Fitting a nanobody to a DUF551 protein from Tissierella

The surface that the nanobody covered on its target, a DUF551 domain-containing protein from Tissierella, consisted almost entirely of loops, with a small contribution from a strand. It mixed acidic side chains with lysines and hydrophobic residues. Every structure and every effect on binding described here was predicted by computation rather than measured.

The target sequence was: MDIEKTIDELRYIKEYFHVDKGSLELAINILEKQLKDKWIPVSERLPNDTECNEFDDMHPNHRKFLCTIKIADYEPQIRVLFLSEVFGWKYGADDYNKYVIAWKPLPELYKEVN

The starting binder was: EVQLVESGGGLVQPGGSLRLSCAASGRTFGIEIMGWFRQAPGKGRELVASITVSGTSKYYPDSVEGRFTISRDNAKRMVYLQMNSLRAEDTAVYYCAAEVLEKSGGDTVYWGQGTQVTVSS

Modelled complex:
């Protein structure tokens, strides 16, 4: 279950063997998306500048993340929180630093198809 | 604009106490959160306490929990940091900061000039 190792092996096969490279590239892209869609514990790291600014600074989702929160005696919950550059995790004006245990980027917005 | 002026730093023996003060002036509407940061020589600036405008939510990192207490006096536009059981590793320049919500949806952070705290062993 090592997705990074699997990607490396697929890239090696794509480069050195006569195989359908389109299908391999599709498979690699799907696996790379799975690597990005994981919870990151706050004890491991906080979002970097690129992750914080994934949306334009005028966008309502600027510096917002999915967070798993744990408040004493309650079951863990998911909430969208703002990450202040200097004060840490906020829900509105409220300080949530003691409650956030993990984060990940927001999903892409739904795009209407015409 | 918000102006922040710190005071109360100084030299203290290990185990001692100091109380830092931060006076806020200027256009203080829109401040959501204030706090104290410190920076030791050769290190980055780290948060040591924060408090919401309402005063109902406070935060401390583990390194100072139980020793430092942040409080505020809205009438005087003051924020205080009570530092007890001081240790040599608390030696740093301490900065007051305020985060103001802008109409555009972004936040602006204002900083004071800093006040030196030295804990001599």
């Amino acid at each position: 279950m090592d997705i990074e190792k699997t990607i490396d092996e697929l890239r090696y096969i794509k480069e050195y063997f006569h195989v359908d490279k389109g299908s391999l590239e599709l498979a690699i892209n799907i696996l790379e998306k799975q690597l990005k869609d994981k919870w990151i514990p706050v004890s491991e790291r906080l979002p970097n500048d690129t992750e914080c600014n994934e949306f334009d600074d005028m966008h309502p989702n600027h510096r917002k993340f999915l967070c798993t929160i744990k408040i004493a005696d309650y079951e863990p919950q998911i909430r969208v929180l703002f990450l202040s550059e200097v004060f840490g995790w906020k829900y509105g004006a409220d300080d949530y630093n003691k409650y956030v245990i993990a984060w990940k980027p927001l999903p892409e917005l739904y795009k209407e198809v015409n | 604009e918000v102006q922040l002026v710190e005071s109360g730093g100084g030299l203290v023996q290990p185990g001692g106490s100091l109380r830092l003060s931060c006076a806020a002036s200027g256009r203080t509407f829109g401040i959501e959160i204030m706090g104290w940061f410190r920076q030791a020589p050769g290190k980055g600036r780290e948060l040591v306490a924060s408090i919401t405008v309402s005063g109902t939510s406070k935060y401390y990192p583990d390194s100072v929990e139980g020793r430092f207490t942040i409080s505020r006096d809205n009438a005087k536009r003051m924020v205080y940091l009570q530092m007890n059981s001081l240790r040599a590793e608390d030696t740093a320049v301490y900065y007051c900061a305020a985060e103001v919500l802008e109409k555009s949806g972004g936040d602006t952070v204002y900083w004071g000039q800093g006040t030196q705290v030295t804990v001599s062993s």

Residues were numbered sequentially along each chain, without an antibody numbering scheme. Each design was made from the running best, initially the starting binder, and compared with it.

Carrying E32D+M34F+G35Y, the binder was predicted to bind less well than the starting sequence. These CDR1 mutations shortened an acidic side chain and introduced two aromatic rings. Neither binder could be placed reliably on the target, so contacts could not explain the result, and the mutations were dropped.

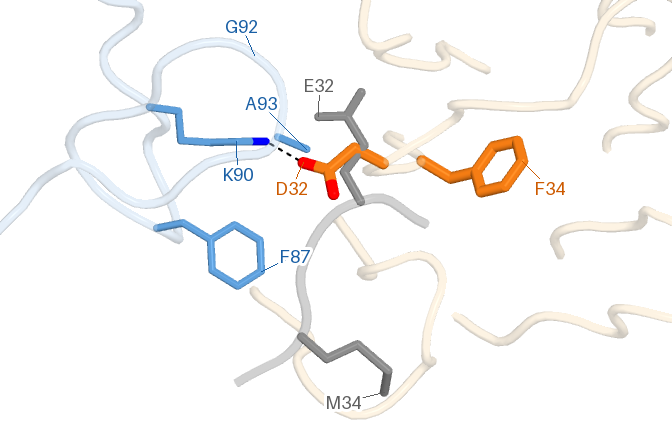
E32D and M34F near target F87, K90, G92 and A93, with old side chains in gray, new ones in orange and target residues in blue. The close-ups each come from a single predicted structure, whose polar contacts are dashed; the text follows the consensus of the predictions, so the two can differ.

What I33W+G105R+D107N did was greatly boost predicted binding. The binder now took a defined position, with W33 in CDR1 lying against target F82, S84, F87, K90 and A93 and hydrogen bonding to the A93 backbone. In CDR3, R105 only grazed target D57, and N107 brushed target F82 and E85. Tryptophan, with its broad ring and hydrogen bond donor, seemed the likeliest contributor, but it was not tested alone. This design became the running best.

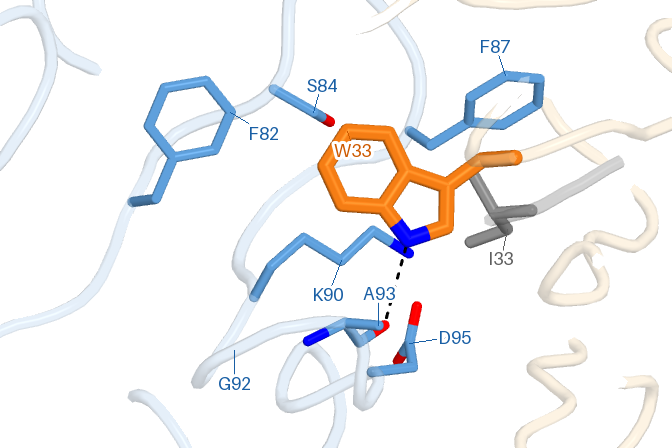
I33W among target F82, S84, F87, K90 and A93.

The M34L+K58G variant's modelled affinity was lower than that of the running best. Binder position 34 stayed in faint contact with target F87, as did position 58 with target D95, but the neighboring S57 in CDR2 lost its hydrogen bond to the D95 backbone. A flexible glycine may have loosened that stretch of the binder. Neither mutation was kept.

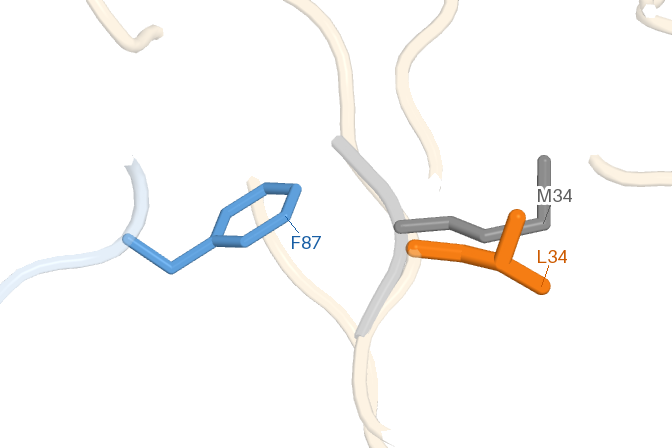
M34L beside target F87.

With T52N+G106P, the binder improved on the running best in predicted binding. In CDR2, T52 had rested against target A93, whereas N52 formed a hydrogen bond to its backbone, a natural partner for an amide. In CDR3, G106 had skimmed target D57 and H62, and P106 lightly met target E85 instead. The new bond, a stiffer loop or both could have helped, and both mutations were carried forward.

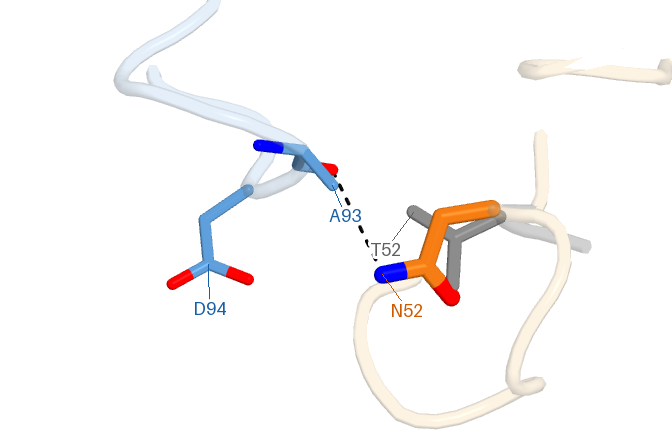
T52N next to target A93 and D94.

The computed effect of G35P+S57I+E99T was to reduce binding sharply, leaving no reliable placement on the target. In the running best, binder E99 in CDR3 lay against target S84, E85 and F87 and hydrogen bonded to the backbone of E85 and V86. Binder S57 met target D94 and bonded to the D95 backbone. Threonine probably lacked glutamate's reach, isoleucine had no hydroxyl, and proline may have distorted binder position 35 near target F87. The design was discarded.

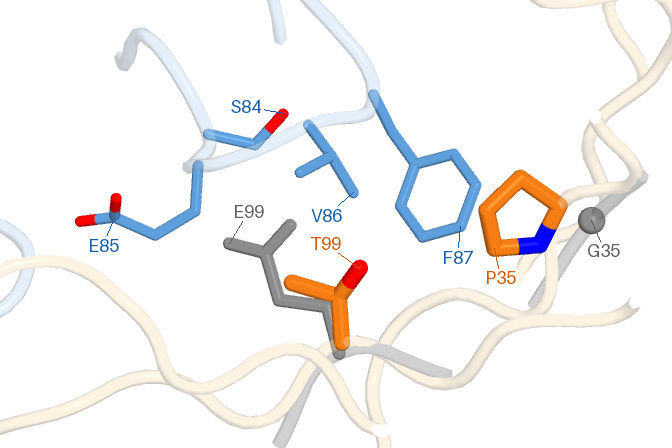
E99T and G35P laid onto the earlier design's pose, with target S84, E85, V86 and F87.

For M34L+G35V, predicted affinity was far below that of the running best, and no dependable complex emerged. Both original binder residues had only grazed target F87. Since an earlier design had held its position despite M34L, suspicion fell on G35V. Even a glycine that makes little contact can matter by leaving room.

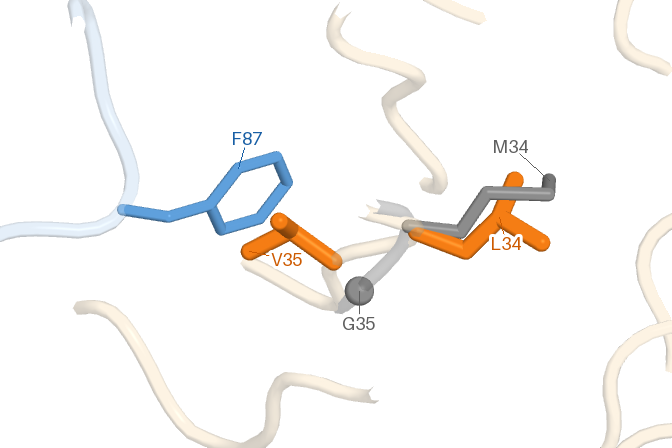
G35V and M34L laid onto the earlier design's pose, beside target F87.

Carrying W33I+M34S+L101V, the binder was impaired in modelled binding. Its I33 still met target F87 and K90 but gave up the tryptophan's contacts with F82, S84 and A93, including the hydrogen bond. Binder S34 remained marginal, V101 lost a faint contact with target H59, and binder E99 lost its bond to target V86. New packing of binder P106 on target D57 and binder W111 on target V86 apparently did not compensate, and the running best stood.

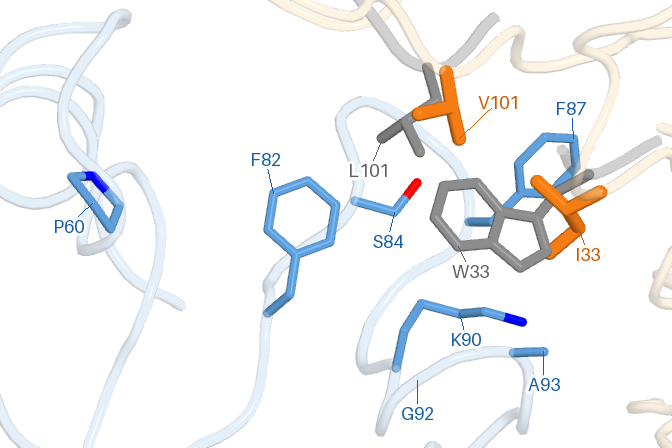
W33I and L101V with target P60, F82, S84, F87, K90 and A93.

What E32V+W33F+Y59W did was reduce predicted binding. Binder F33 kept much of the tryptophan's packing but lost target F82 and the bond to A93, as might be expected of a smaller ring without a donor. In CDR2, W59 retained target D95 and N97 but lost K98, while binder V32 gave up a faint contact with target A93. Binder E99 gained a hydrogen bond to target S84, and binder P106 settled against target D57, yet the design was not kept.

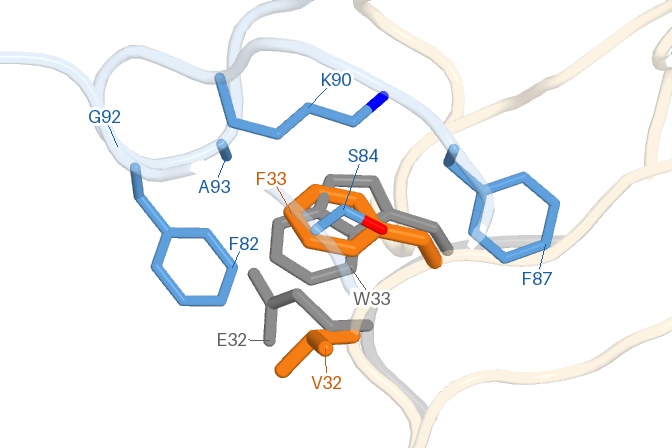
W33F and E32V with target F82, S84, F87, K90 and A93.

The V100S+K103R variant's computed affinity was higher than that of the running best. In CDR3, K103 had only skimmed target D57 and P60, whereas R103 lay against target D57 and M58. Arginine's flat, positively charged end plausibly suited an acid next to a methionine. Binder position 100 made no lasting target contact as either valine or serine, although an effect on loop shape could not be excluded. Both mutations entered the running best.

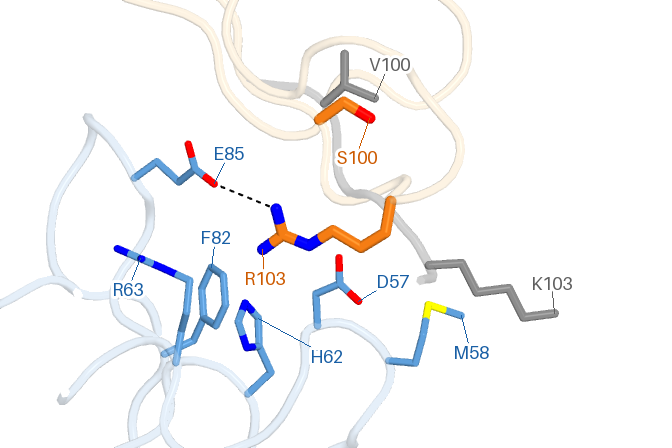
K103R and V100S, with the old binder laid onto the new pose, near target D57, M58, F82 and E85.

With G35W+Y59D+E99M, the binder was predicted to bind far more weakly, and its position became uncertain. Methionine could not reproduce the side-chain hydrogen bonding of binder E99 at target E85 and V86. Aspartate replaced a ring that had covered target D95, N97 and K98, putting a negative charge near an acid, and tryptophan added great bulk near target F87. Any of these could have caused the loss.

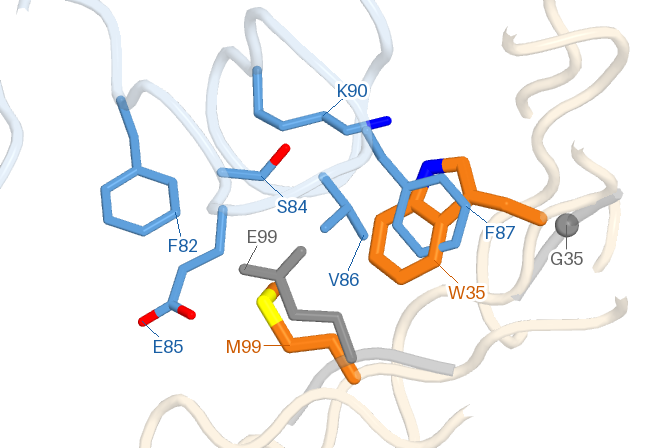
E99M and G35W laid onto the earlier design's pose, with target S84, E85, V86 and F87.

The modelled effect of Y59S+E99K+V109N was a large drop in binding, with no trustworthy complex. Lysine reversed the charge at binder position 99, a poor match if the glutamate had been accepting hydrogen bonds from backbone amides. Binder V109 had rested on target E85 and V86, and asparagine made that position polar, while serine removed the ring beside target D95, N97 and K98. None of the mutations was retained.

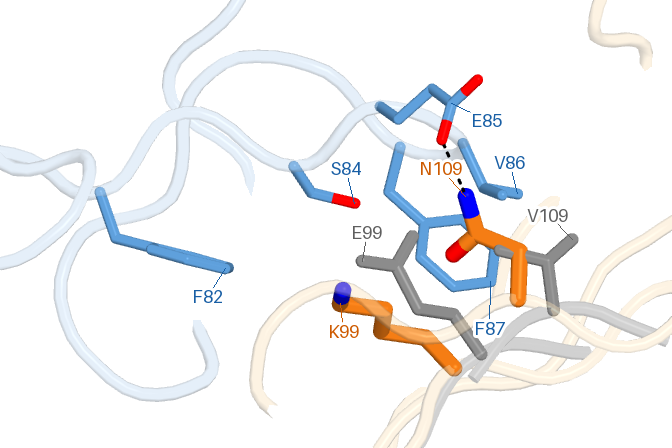
E99K and V109N near target F82, S84, E85, V86 and F87.

The expected affinity of W33V+L101S+T108K was lower than that of the running best. By this stage, binder W33 covered target F82, S84, F87 and K90, and binder L101 also leaned on F82. Of these partners, V33 kept only F87 and S101 kept none, while binder K108 lost the threonine's faint contact with target E85. Uncovering the hydrophobic target F82 offered a plausible reason for the decline.

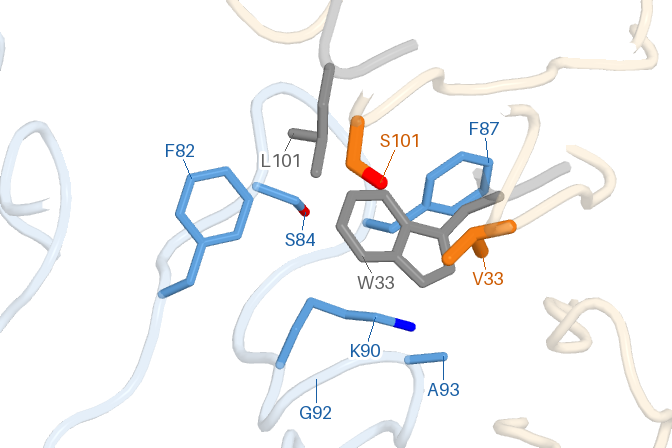
W33V and L101S with target F82, S84, F87 and K90.

Carrying S50T+A97R+T108S, the binder was severely impaired in predicted binding and could not be placed with confidence. Binder S50 in CDR2 had sat against target F87, and binder A97 had just reached the same ring. Enlarging both may have crowded the space it occupied, with arginine also bringing a charge. Binder T108 had only brushed target E85.

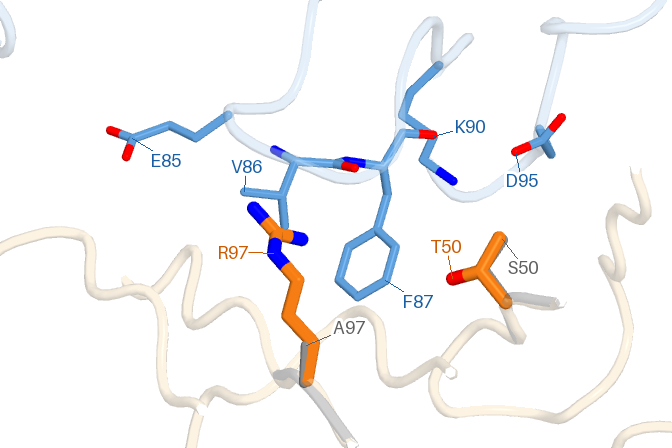
S50T and A97R laid onto the earlier design's pose, with target E85, V86, F87 and K90.

What K58Y+Y59N+A98W did was weaken computed binding. Binder N59 kept target D95 but no longer reached N97 or K98, suggesting that the tyrosine's length mattered. Binder Y58 touched target D95 as lightly as the lysine had, and binder W98 lost the alanine's faint contact with target F87. Elsewhere, binder E32 and W33 gained packing on target A93, while binder L101 lost its packing on target F82. The running best was unchanged.

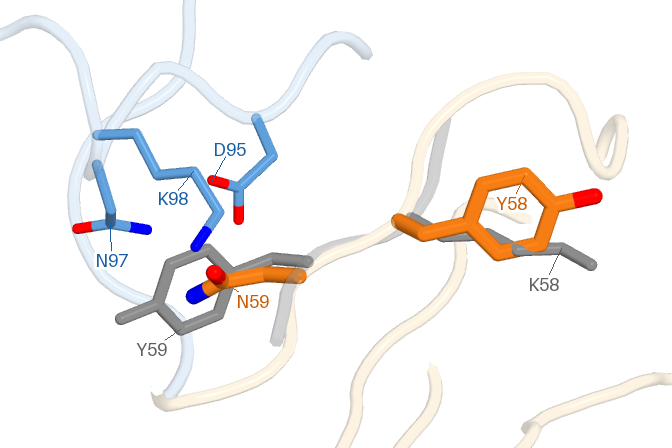
Y59N and K58Y beside target D95, N97 and K98.

The N52K+S57N variant's predicted affinity was much lower than that of the running best, and it found no settled position. Both mutations replaced CDR2 residues that hydrogen bonded to the target backbone, N52 at target A93 and S57 at target D95. Such bonds depend on distance and angle, so longer side chains may have fitted poorly despite being polar.

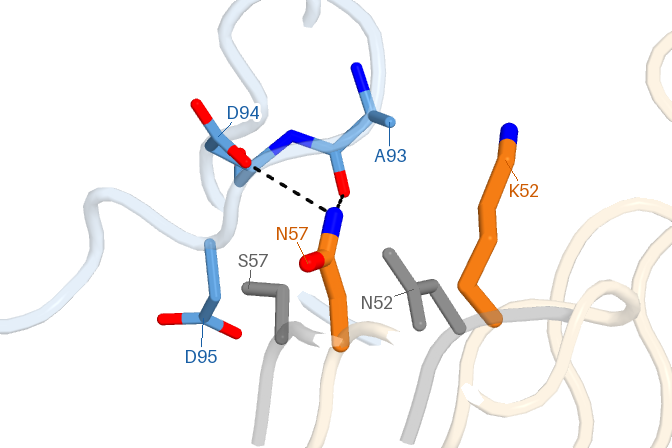
S57N and N52K along target A93, D94 and D95.

With S50F+R103S, the binder fell far behind the running best in modelled binding, and no reliable complex formed. Phenylalanine put a large ring where binder S50 had fitted against target F87, again suggesting crowding. At binder position 103, serine was probably too short to reach target D57 and M58. The two effects could not be separated.

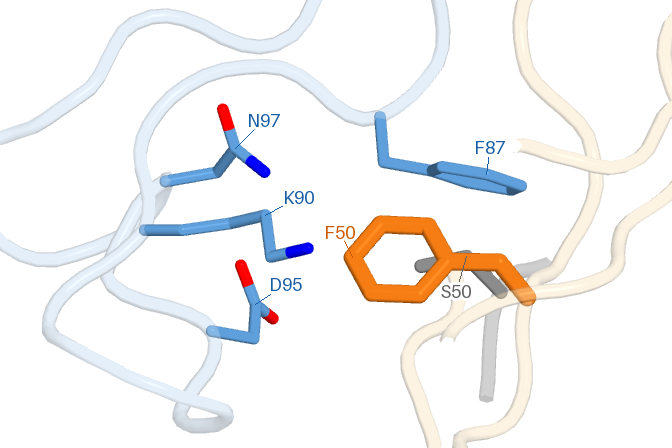
S50F near target F87, K90, D95 and N97.

The predicted effect of Y59F+A97F+R103G was to cut binding steeply, leaving the binder's placement unresolved. The mutations removed a hydroxyl from the ring beside target D95, N97 and K98, added bulk near target F87, and deleted the side chain that met target D57 and M58. With such drastic companions, the conservative Y59F could not be judged.

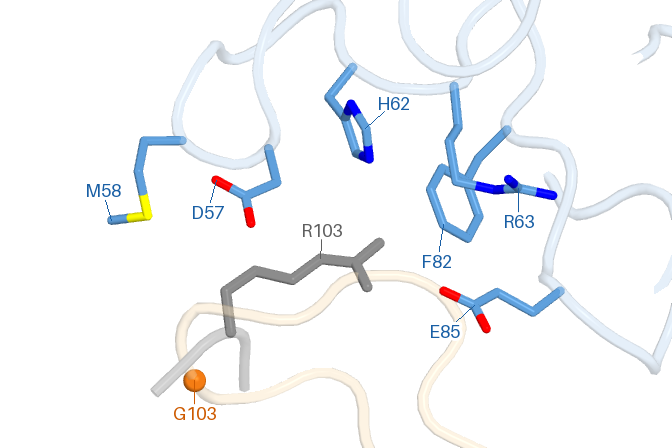
R103G laid onto the earlier design's pose, near target D57, M58, H62 and R63.

For M34A+G35S, computed affinity was far lower than that of the running best, with no dependable position on the target. The original residues' faint contacts with target F87 did not explain so large a loss. Alanine may have weakened the binder's internal packing, or even serine may have been too large at position 35.

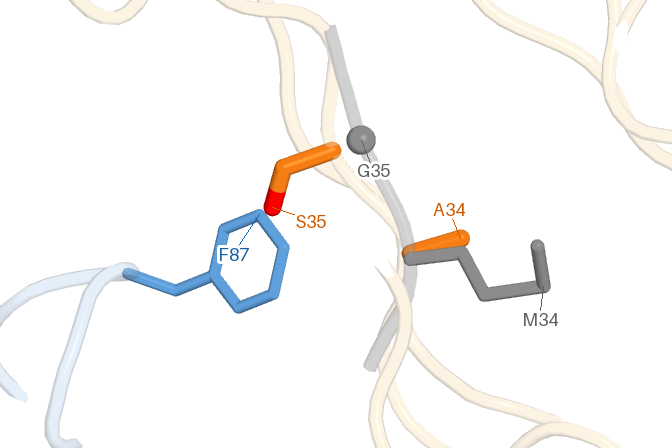
G35S and M34A laid onto the earlier design's pose, beside target F87.

The best design overall combined I33W+G105R+D107N, T52N+G106P and V100S+K103R. It had a confidently modelled interface and was predicted to bind far better than the starting binder.

Its sequence was: EVQLVESGGGLVQPGGSLRLSCAASGRTFGIEWMGWFRQAPGKGRELVASINVSGTSKYYPDSVEGRFTISRDNAKRMVYLQMNSLRAEDTAVYYCAAESLERSRPNTVYWGQGTQVTVSS

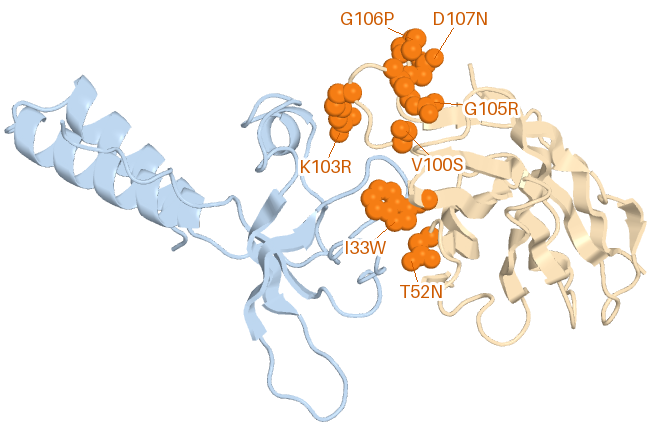
The whole final complex, with the target in pale blue, the binder in pale orange and side chains that differ from the start as orange spheres.

The predictions favored a binder that enclosed target F87 and its hydrophobic neighbors without crowding them. Tryptophan at binder position 33 spanned target F82, S84, F87 and K90, more than phenylalanine, isoleucine or valine covered. Binder S50 and framework F37 and L47 also met target F87, while binder L101 covered target F82, and binder F37 and V109 covered target V86.

Around that patch, they favored polar side chains matched to the target's loop backbone: binder E99 for target E85 and V86, binder N52 for target A93, and binder S57 for target D95. Farther out, the preferred binder had R103 against target D57 and M58, and Y59 along target D95, N97 and K98. Its framework held that lysine through a hydrogen bond from the Y60 backbone and salt bridges from D62 and E65.

The predictions argued against giving binder G35 any side chain, enlarging S50 or A97, shrinking W33, or replacing M34, S57, Y59, E99 or R103. Every design that did so fared worse, although the mutations always came in groups, so the case against any single one remained an inference.